# Fitting a two-helix minibinder to a DUF934 protein

The surface this binder covers is a patch of helices and loops where aromatic and small side chains lie among several arginines. It belongs to a DUF934 domain-containing protein from Pseudomonadota, of which the sequence may be one domain. All structures and binding effects here come from computation, not measurement.

Target: MSVLIRDGRVVDNLWPLLPEEEGAAAPLPAAGRILLHLPRWLEESRNPQRAACGVWLQPHEDPELLVPDLPTLPVIALSFPVFTDGRAYSQARLLRQRHGFQGELRAVGDVLRDQLSAMARCGFDAFLLRADQSPEAALAALGGGPRPPWPRWP

Starting binder: SRRRERRLRRLVMRAINIIIDAMEALDDLFREVPPESRESKERIDRMIEELEKLMFEVGEIYSEEMRR

The predicted pose of the binder on its target:
């Protein structure tokens, strides 16, 4: 079972990803708290239930497409298909440093404790650990504690 | 071997952290350049893009070596 770390603590706020093969036809859950792939997120722009959802970006997808929604997005998940893929680090820096995203920025996919310090430096504050990773070792790698709010860019 | 894999992973992460250091420094520089100095800001953005490409290349080297 994958473990979610946020703000230096293990948490149970998982926000599952709506499966893509079902996404085009499946209704959004009334309770929300799910992640949508970017194409589905864009399709749901007029659905009031989208306000309770987050968005999942693949590494090739452009975070600039989310800029109009950043003030209200609760969670953005950025994916690491393999731990060595560097594109999600860039996506995170763009969202935090250039656009001042204040919501949760979550690392998903091939997330190892070895990456957590680098991820945090790039603006990630939530980490869905790969199931074979020790939560205790991961917390130690982060050094603990919540981060200050990210600056806004003019 | 597992020992080789662990050593390679450490070197890859060291390289990634150094590249992130450079990106942080360039973001700081970008923030200090006035908005009207558009050529300088564009040059900084291109340098950041090159650092992104370097991170990708480091990852590709690791993937290739793990396939041997």
């Amino acid at each position: 079972m994958s473990v979610l770390i946020r703000d230096g603590r293990v948490v149970d706020n998982l926000w599952p990803l709506l499966p893509e093969e079902e996404g085009a036809a499946a209704p959004l859950p009334a309770a929300g708290r799910i992640l949508l792939h970017l194409p589905r997120w864009l399709e749901e722009s007029r659905n009031p239930q989208r306000a309770a959802c987050g968005v999942w970006l693949q590494p090739h997808e452009d975070p600039e497409l989310l800029v109009p929604d950043l003030p209200t997005l609760p969670v953005i998940a950025l994916s690491f298909p393999v731990f060595t893929d560097g594109r999600a680090y860039s996506q995170a820096r763009l969202l935090r440093q250039r656009h001042g995203f204040q919501g949760e920025l979550r690392a998903v996919g091939d997330v190892l404790r070895d990456q957590l310090s680098a991820m945090a430096r790039c603006g990630f504050d939530a980490f869905l650990l790969r199931a074979d990773q020790s939560p205790e070792a991961a917390l130690a790698a982060l050094g603990g504690g919540p981060r200050p709010p990210w600056p806004r860019w003019p | 071997s597992r020992r080789r894999e662990r050593r390679l992973r450490r070197l890859v992460m060291r390289a990634i952290n150094i590249i992130i250091d450079a990106m942080e420094a360039l973001d700081d520089l970008f923030r200090e350049v006035p908005p009207e100095s558009r050529e300088s800001k564009e040059r900084i953005d291109r340098m950041i893009e090159e650092l992104e490409k370097l991170m990708f290349e480091v990852g590709e080297i690791y993937s290739e070596e793990m396939r041997r």

Residues numbered up to 68 are the binder's, and all higher numbers are the target's. Each round alters the working design, the best one so far, and is compared with it.

## Round 1

What does F to D at position 56 do?

It is predicted to improve binding and enters the working design. In the second helix, F56 has no steady target contact, whereas D56 lies against the target's R87 and hydrogen-bonds to its backbone. This new polar contact probably outweighs the loss of D27's and F30's contacts with R98.

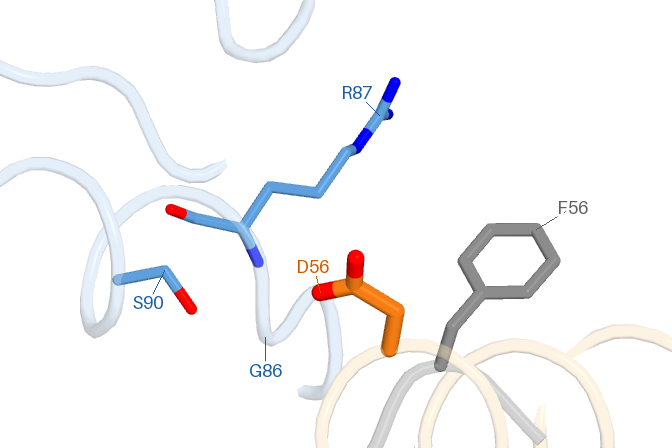
F to D at position 56 near the target's G86, R87 and S90, with the old side chain gray, the new one orange and target residues blue. Dashes in these pictures mark polar contacts in a single prediction; some don't hold up in repeat predictions, and the text doesn't count them.

## Round 2

How do M to L at position 23 and G to F at position 59 fare together?

The pair is predicted to be beneficial, and both are kept. In the first helix, L23 rests on R93 as methionine did. In the second, G59 only grazes T84, but F59 spreads over F83, T84, G86 and Y89. Filling that space is the likelier cause, though neither replacement is tested alone.

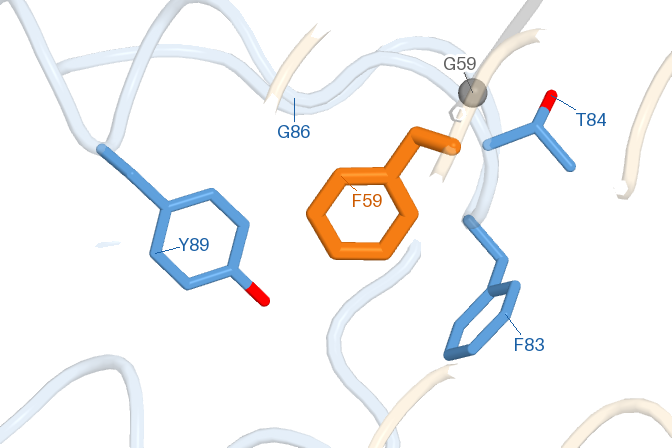
G to F at position 59, beside the target's F83, T84, G86 and Y89.

## Round 3

What follows from E to K at position 52 and F to D at position 59?

They are predicted to impair binding severely and are dropped. K52 still touches S90 but loses glutamate's salt bridge to R93. D59 hydrogen-bonds to T84, yet gives up the ring's broad packing and brings a negative charge near D85. The binder shifts, and either replacement could be responsible.

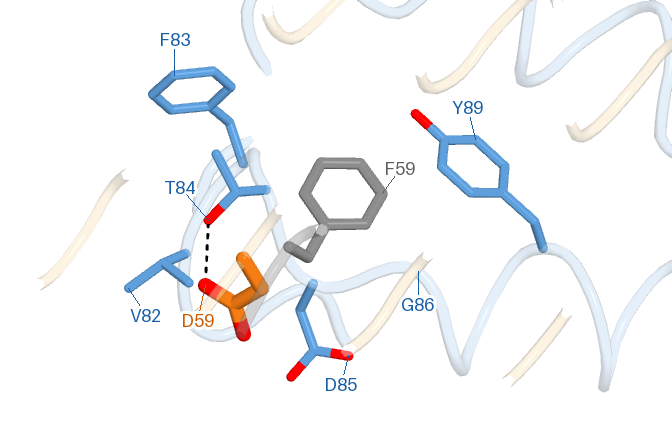
F to D at position 59, with target residues V82 through G86 and Y89.

## Round 4

What about I to Y at both positions 20 and 48?

This combination is predicted to be strongly deleterious and is discarded. I20 fits against A118, R121 and C122, while Y20 leaves A118 and reaches Y89 and R93. Y48 loses isoleucine's faint touch on R93. The salt bridges from D45 and E52 also disappear, suggesting that the added bulk disturbs neighboring contacts.

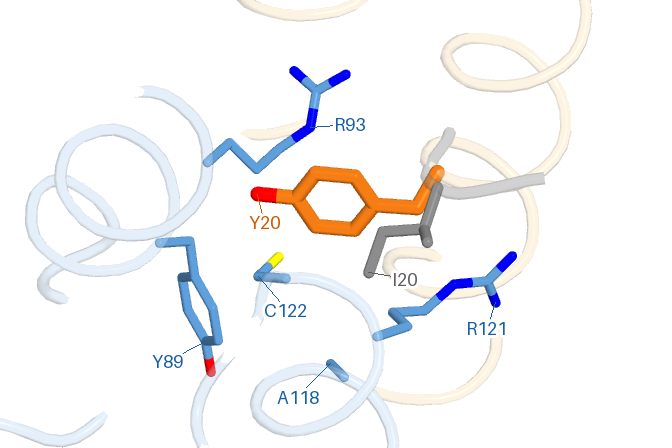
I to Y at position 20, among the target's Y89, R93, A118, R121 and C122.

## Round 5

How does the design respond to I to L at position 48 and Y to G at position 62?

The result is predicted to be neutral, so the working design stands. Glycine gives up Y62's packing on F83 and T84, while L48 meets W153 and M66 picks up F83. These gains may offset the missing ring.

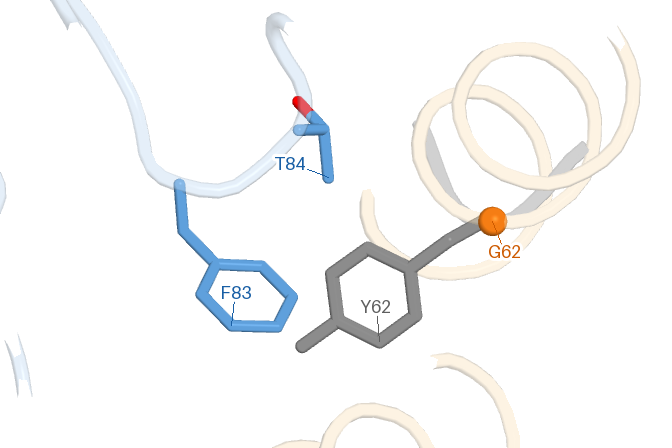
Y to G at position 62, next to the target's F83 and T84.

## Round 6

What comes of I to L at position 16 and E to K at position 49?

Together they are predicted to improve binding, and both carry forward. I16 only brushes A118, whereas L16, branched farther from the backbone, packs against both A118 and Y89. K49 lies along R98, trading a salt bridge for a like-charge neighbor. The leucine therefore looks the more plausible source of the gain.

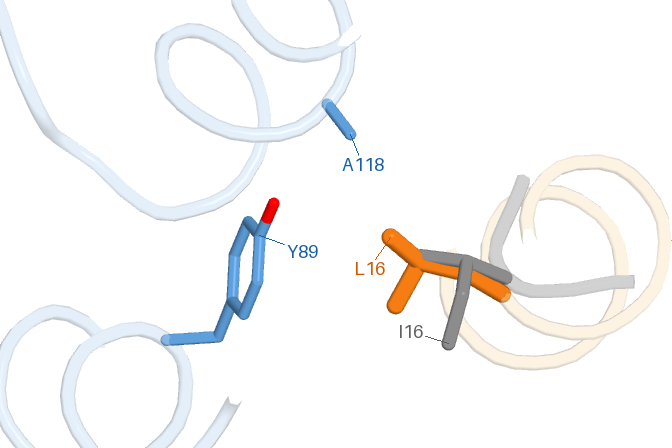
I to L at position 16, by the target's Y89 and A118.

## Round 7

What happens with D to Q at position 27 and S to W at position 63?

The two are predicted to impair binding greatly and are set aside. Uncharged Q27 hydrogen-bonds to Q97 but loses aspartate's salt bridge to R93. W63, like serine, scarcely reaches T84, and F59 loses its packing there. Both the lost charge and the bulky ring may contribute.

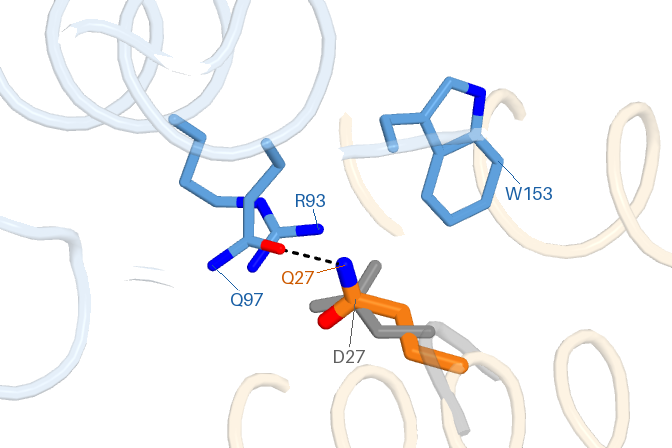
D to Q at position 27, with the target's R93, Q97 and W153.

## Round 8

Does S to N at position 37 matter?

It is predicted to be neutral and is not retained. This position lies in the binder's loop, where neither side chain makes steady contact with the target.

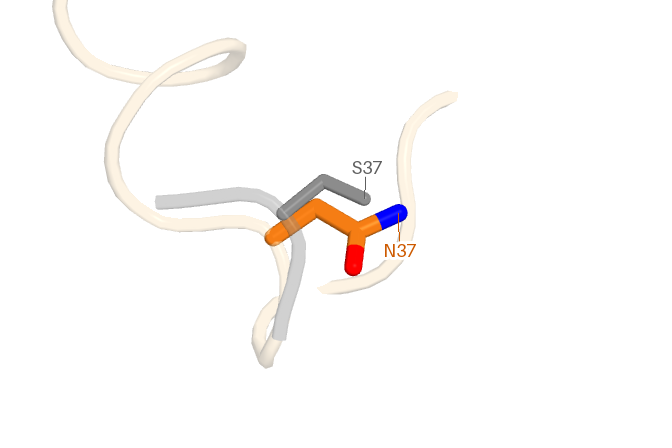
S to N at position 37, with no target residue close enough to draw.

## Round 9

How do I to L at position 20 and S to A at position 63 turn out?

They are predicted to be deleterious, and neither is kept. L20 touches the same A118, R121 and C122 as isoleucine, and position 63 still just skims T84. The contacts do not explain the decline.

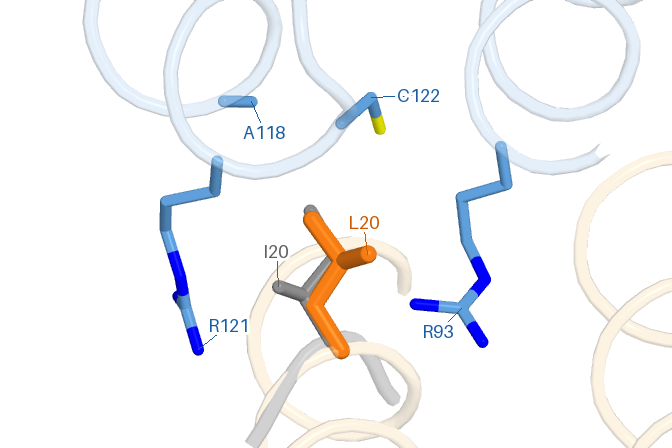
I to L at position 20, near the target's R93, A118, R121 and C122.

## Round 10

What is the effect of N to M at position 17?

This replacement is predicted to impair binding, so asparagine stays. N17, in the first helix, hydrogen-bonds to R121, while M17 only packs against R121 and A118. M66 also loses T84. A polar partner apparently suits this arginine better than extra nonpolar contact.

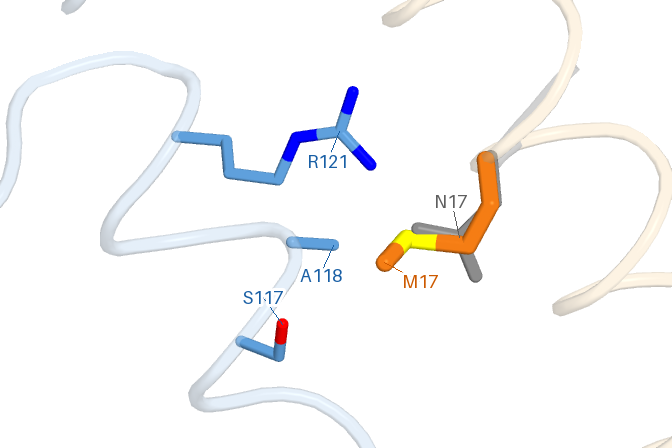
N to M at position 17, beside the target's S117, A118 and R121.

## Round 11

Where do L to Q at position 23 and D to Y at position 56 leave the design?

Their joint effect is predicted to be neutral, and they are not adopted. Q23 keeps leucine's packing on R93 and adds a hydrogen bond. Y56 preserves aspartate's current hydrogen bond to S90 and leans on G86 and R87. E52 loses its salt bridge to R93, so gains and losses may cancel.

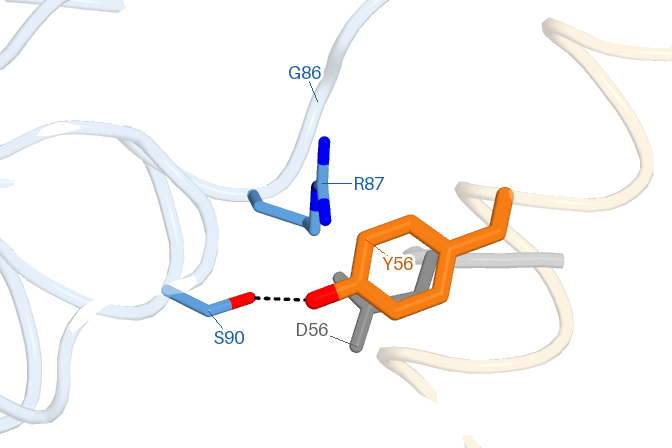
D to Y at position 56, with the target's G86, R87 and S90.

## Round 12

What results from L to R at position 16 and F to I at position 59?

The pair is predicted to be highly deleterious and is rejected. R16 still touches A118, but exchanges packing on Y89 for hydrogen bonds to Y89 and Q115. I59 keeps T84 and Y89 but loses G86. Both replacements erode the nonpolar fit around Y89, which may explain the drop.

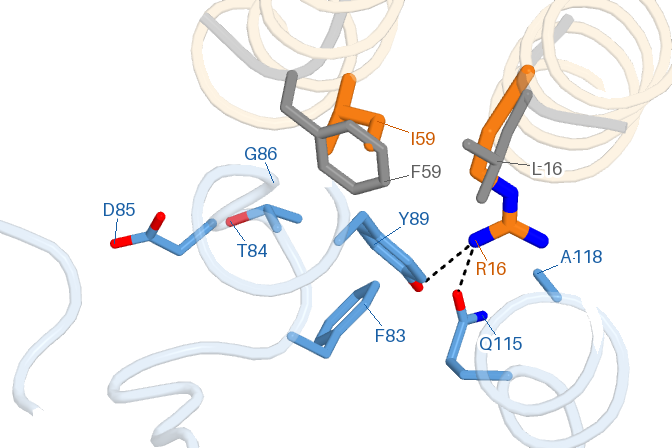
F to I at position 59 and L to R at position 16, with target residues F83 through G86, Y89, Q115 and A118.

## Round 13

How does the binder take P to A at position 35 and F to K at position 59?

These are predicted to impair binding and go no further. Loop position 35 has no steady target contact either way. K59 forms a salt bridge with D85, but abandons G86 and Y89 and approaches the positive R87. The binder shifts and L16 loses its packing, so the salt bridge seems a poor substitute for the ring.

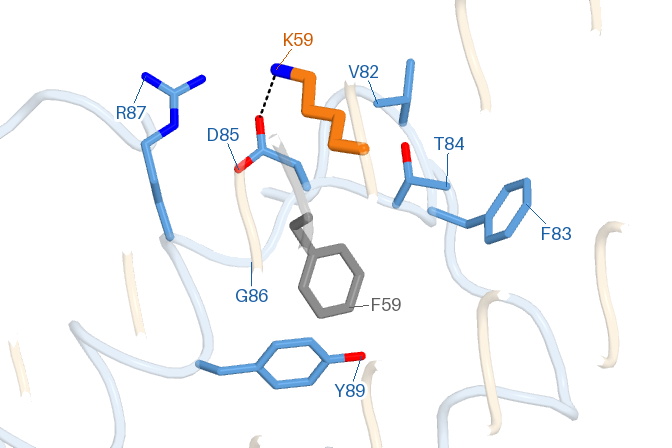
F to K at position 59, with target residues V82 through R87 and Y89.

## Round 14

What does K to E at position 49 change?

The reversal is predicted to be neutral, and K49 remains. Glutamate restores the salt bridge to R98 in place of a like-charge contact, to no clear advantage. Charge here seems unimportant, which points to L16 as the useful replacement in round 6.

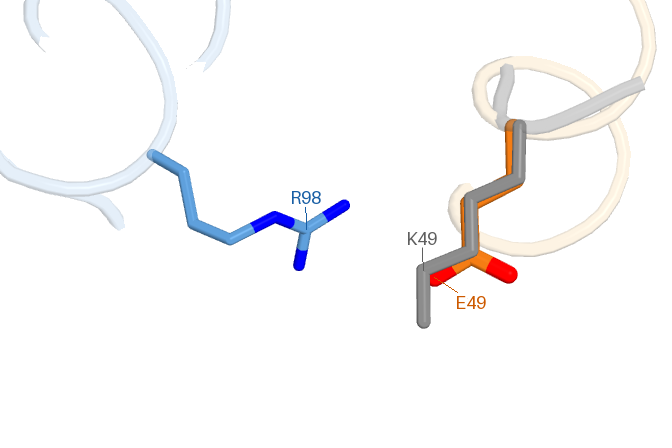
K to E at position 49, next to the target's R98.

## Round 15

What do L to W at position 16 and E to I at position 24 bring?

They are predicted to impair binding sharply and are abandoned. W16 keeps Y89 but leaves A118 for T84 and Q115. I24 packs on R93, R121 and C122 but cannot replace glutamate's salt bridge to R121. The binder shifts, and N17 and I20 also lose R121. Excess bulk, lost charge or both could be the cause.

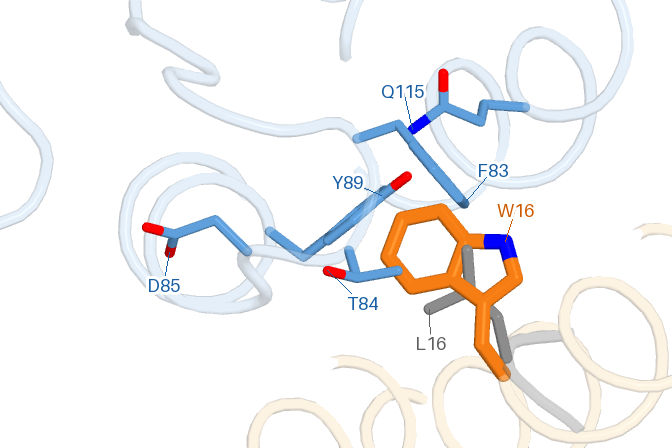
L to W at position 16, with the old binder laid onto the new pose beside the target's F83, T84, D85, Y89 and Q115.

## Round 16

What is the outcome of F to L at position 30 and D to S at position 45?

The combination is predicted to be beneficial and joins the working design. F30's packing on W153 and D45's salt bridge to R98 both vanish, and neither new residue steadily touches the target. The old contacts appear dispensable, but their loss does not account for the gain.

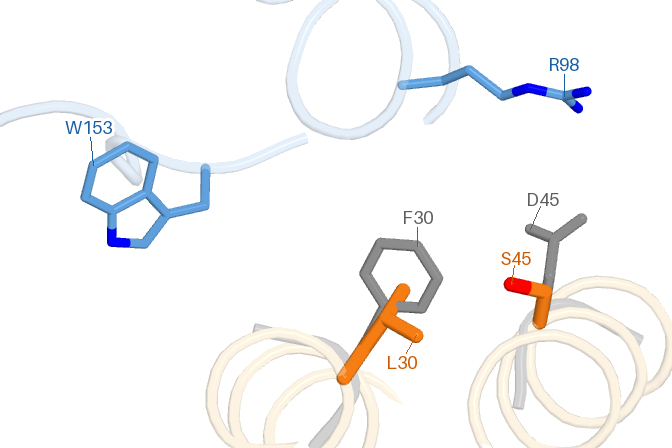
F to L at position 30 and D to S at position 45, near the target's R98 and W153.

## Round 17

How do D to F at position 27 and K to S at position 49 perform?

They are predicted to be strongly deleterious and are left out. F27 packs on Q97 and W153 but forfeits the salt bridge to R93, and E52 loses its own as well. S49 hardly reaches R98. Since position 49 tolerates a charge reversal, losing D27 is the likelier cause, echoing round 7.

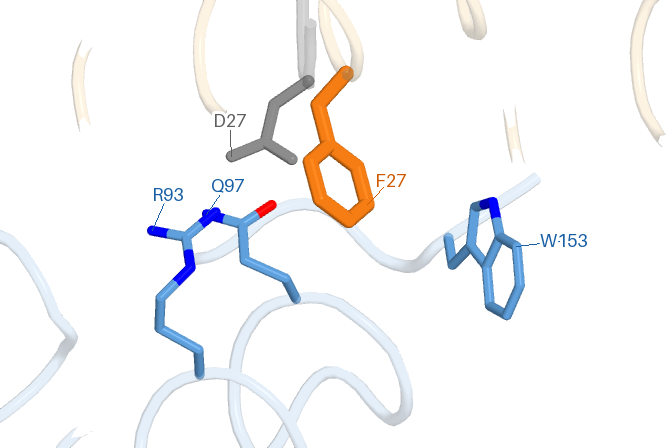
D to F at position 27, with the target's R93, Q97 and W153.

## What this target wants

The best design overall comes from round 16 and carries L16, L23, L30, S45, K49, D56 and F59. It is predicted to bind far better than the start, with a confidently modelled interface.

Final binder: SRRRERRLRRLVMRALNIIIDALEALDDLLREVPPESRESKERISRMIKELEKLMDEVFEIYSEEMRR

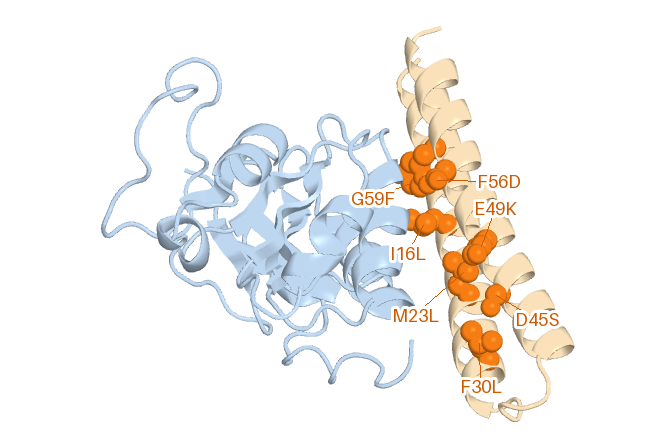
The final complex, with the target pale blue, the binder pale orange and side chains that differ from the start as orange spheres.

The predictions favor a closely fitted nonpolar center: phenylalanine at binder position 59 over the target's T84, G86 and Y89, leucine at 16 against Y89 and A118, and isoleucine at 20 against A118, R121 and C122.

Around that center, they favor acidic or polar partners. The binder's D27 and E52 pair with the target's R93, while D21 and E24 pair with R121, where N17 is also preferred to methionine. Position 56 does well with a side chain able to hydrogen-bond near R87 and S90. Salt bridges to R98 appear optional, and loop position 37 tolerates a small polar swap.

The predictions argue against charged residues at 16 or 59, large rings at 16 or 20, and removing the acids at 24, 27 or 52. These cautions rest on paired replacements, so each position's share remains uncertain.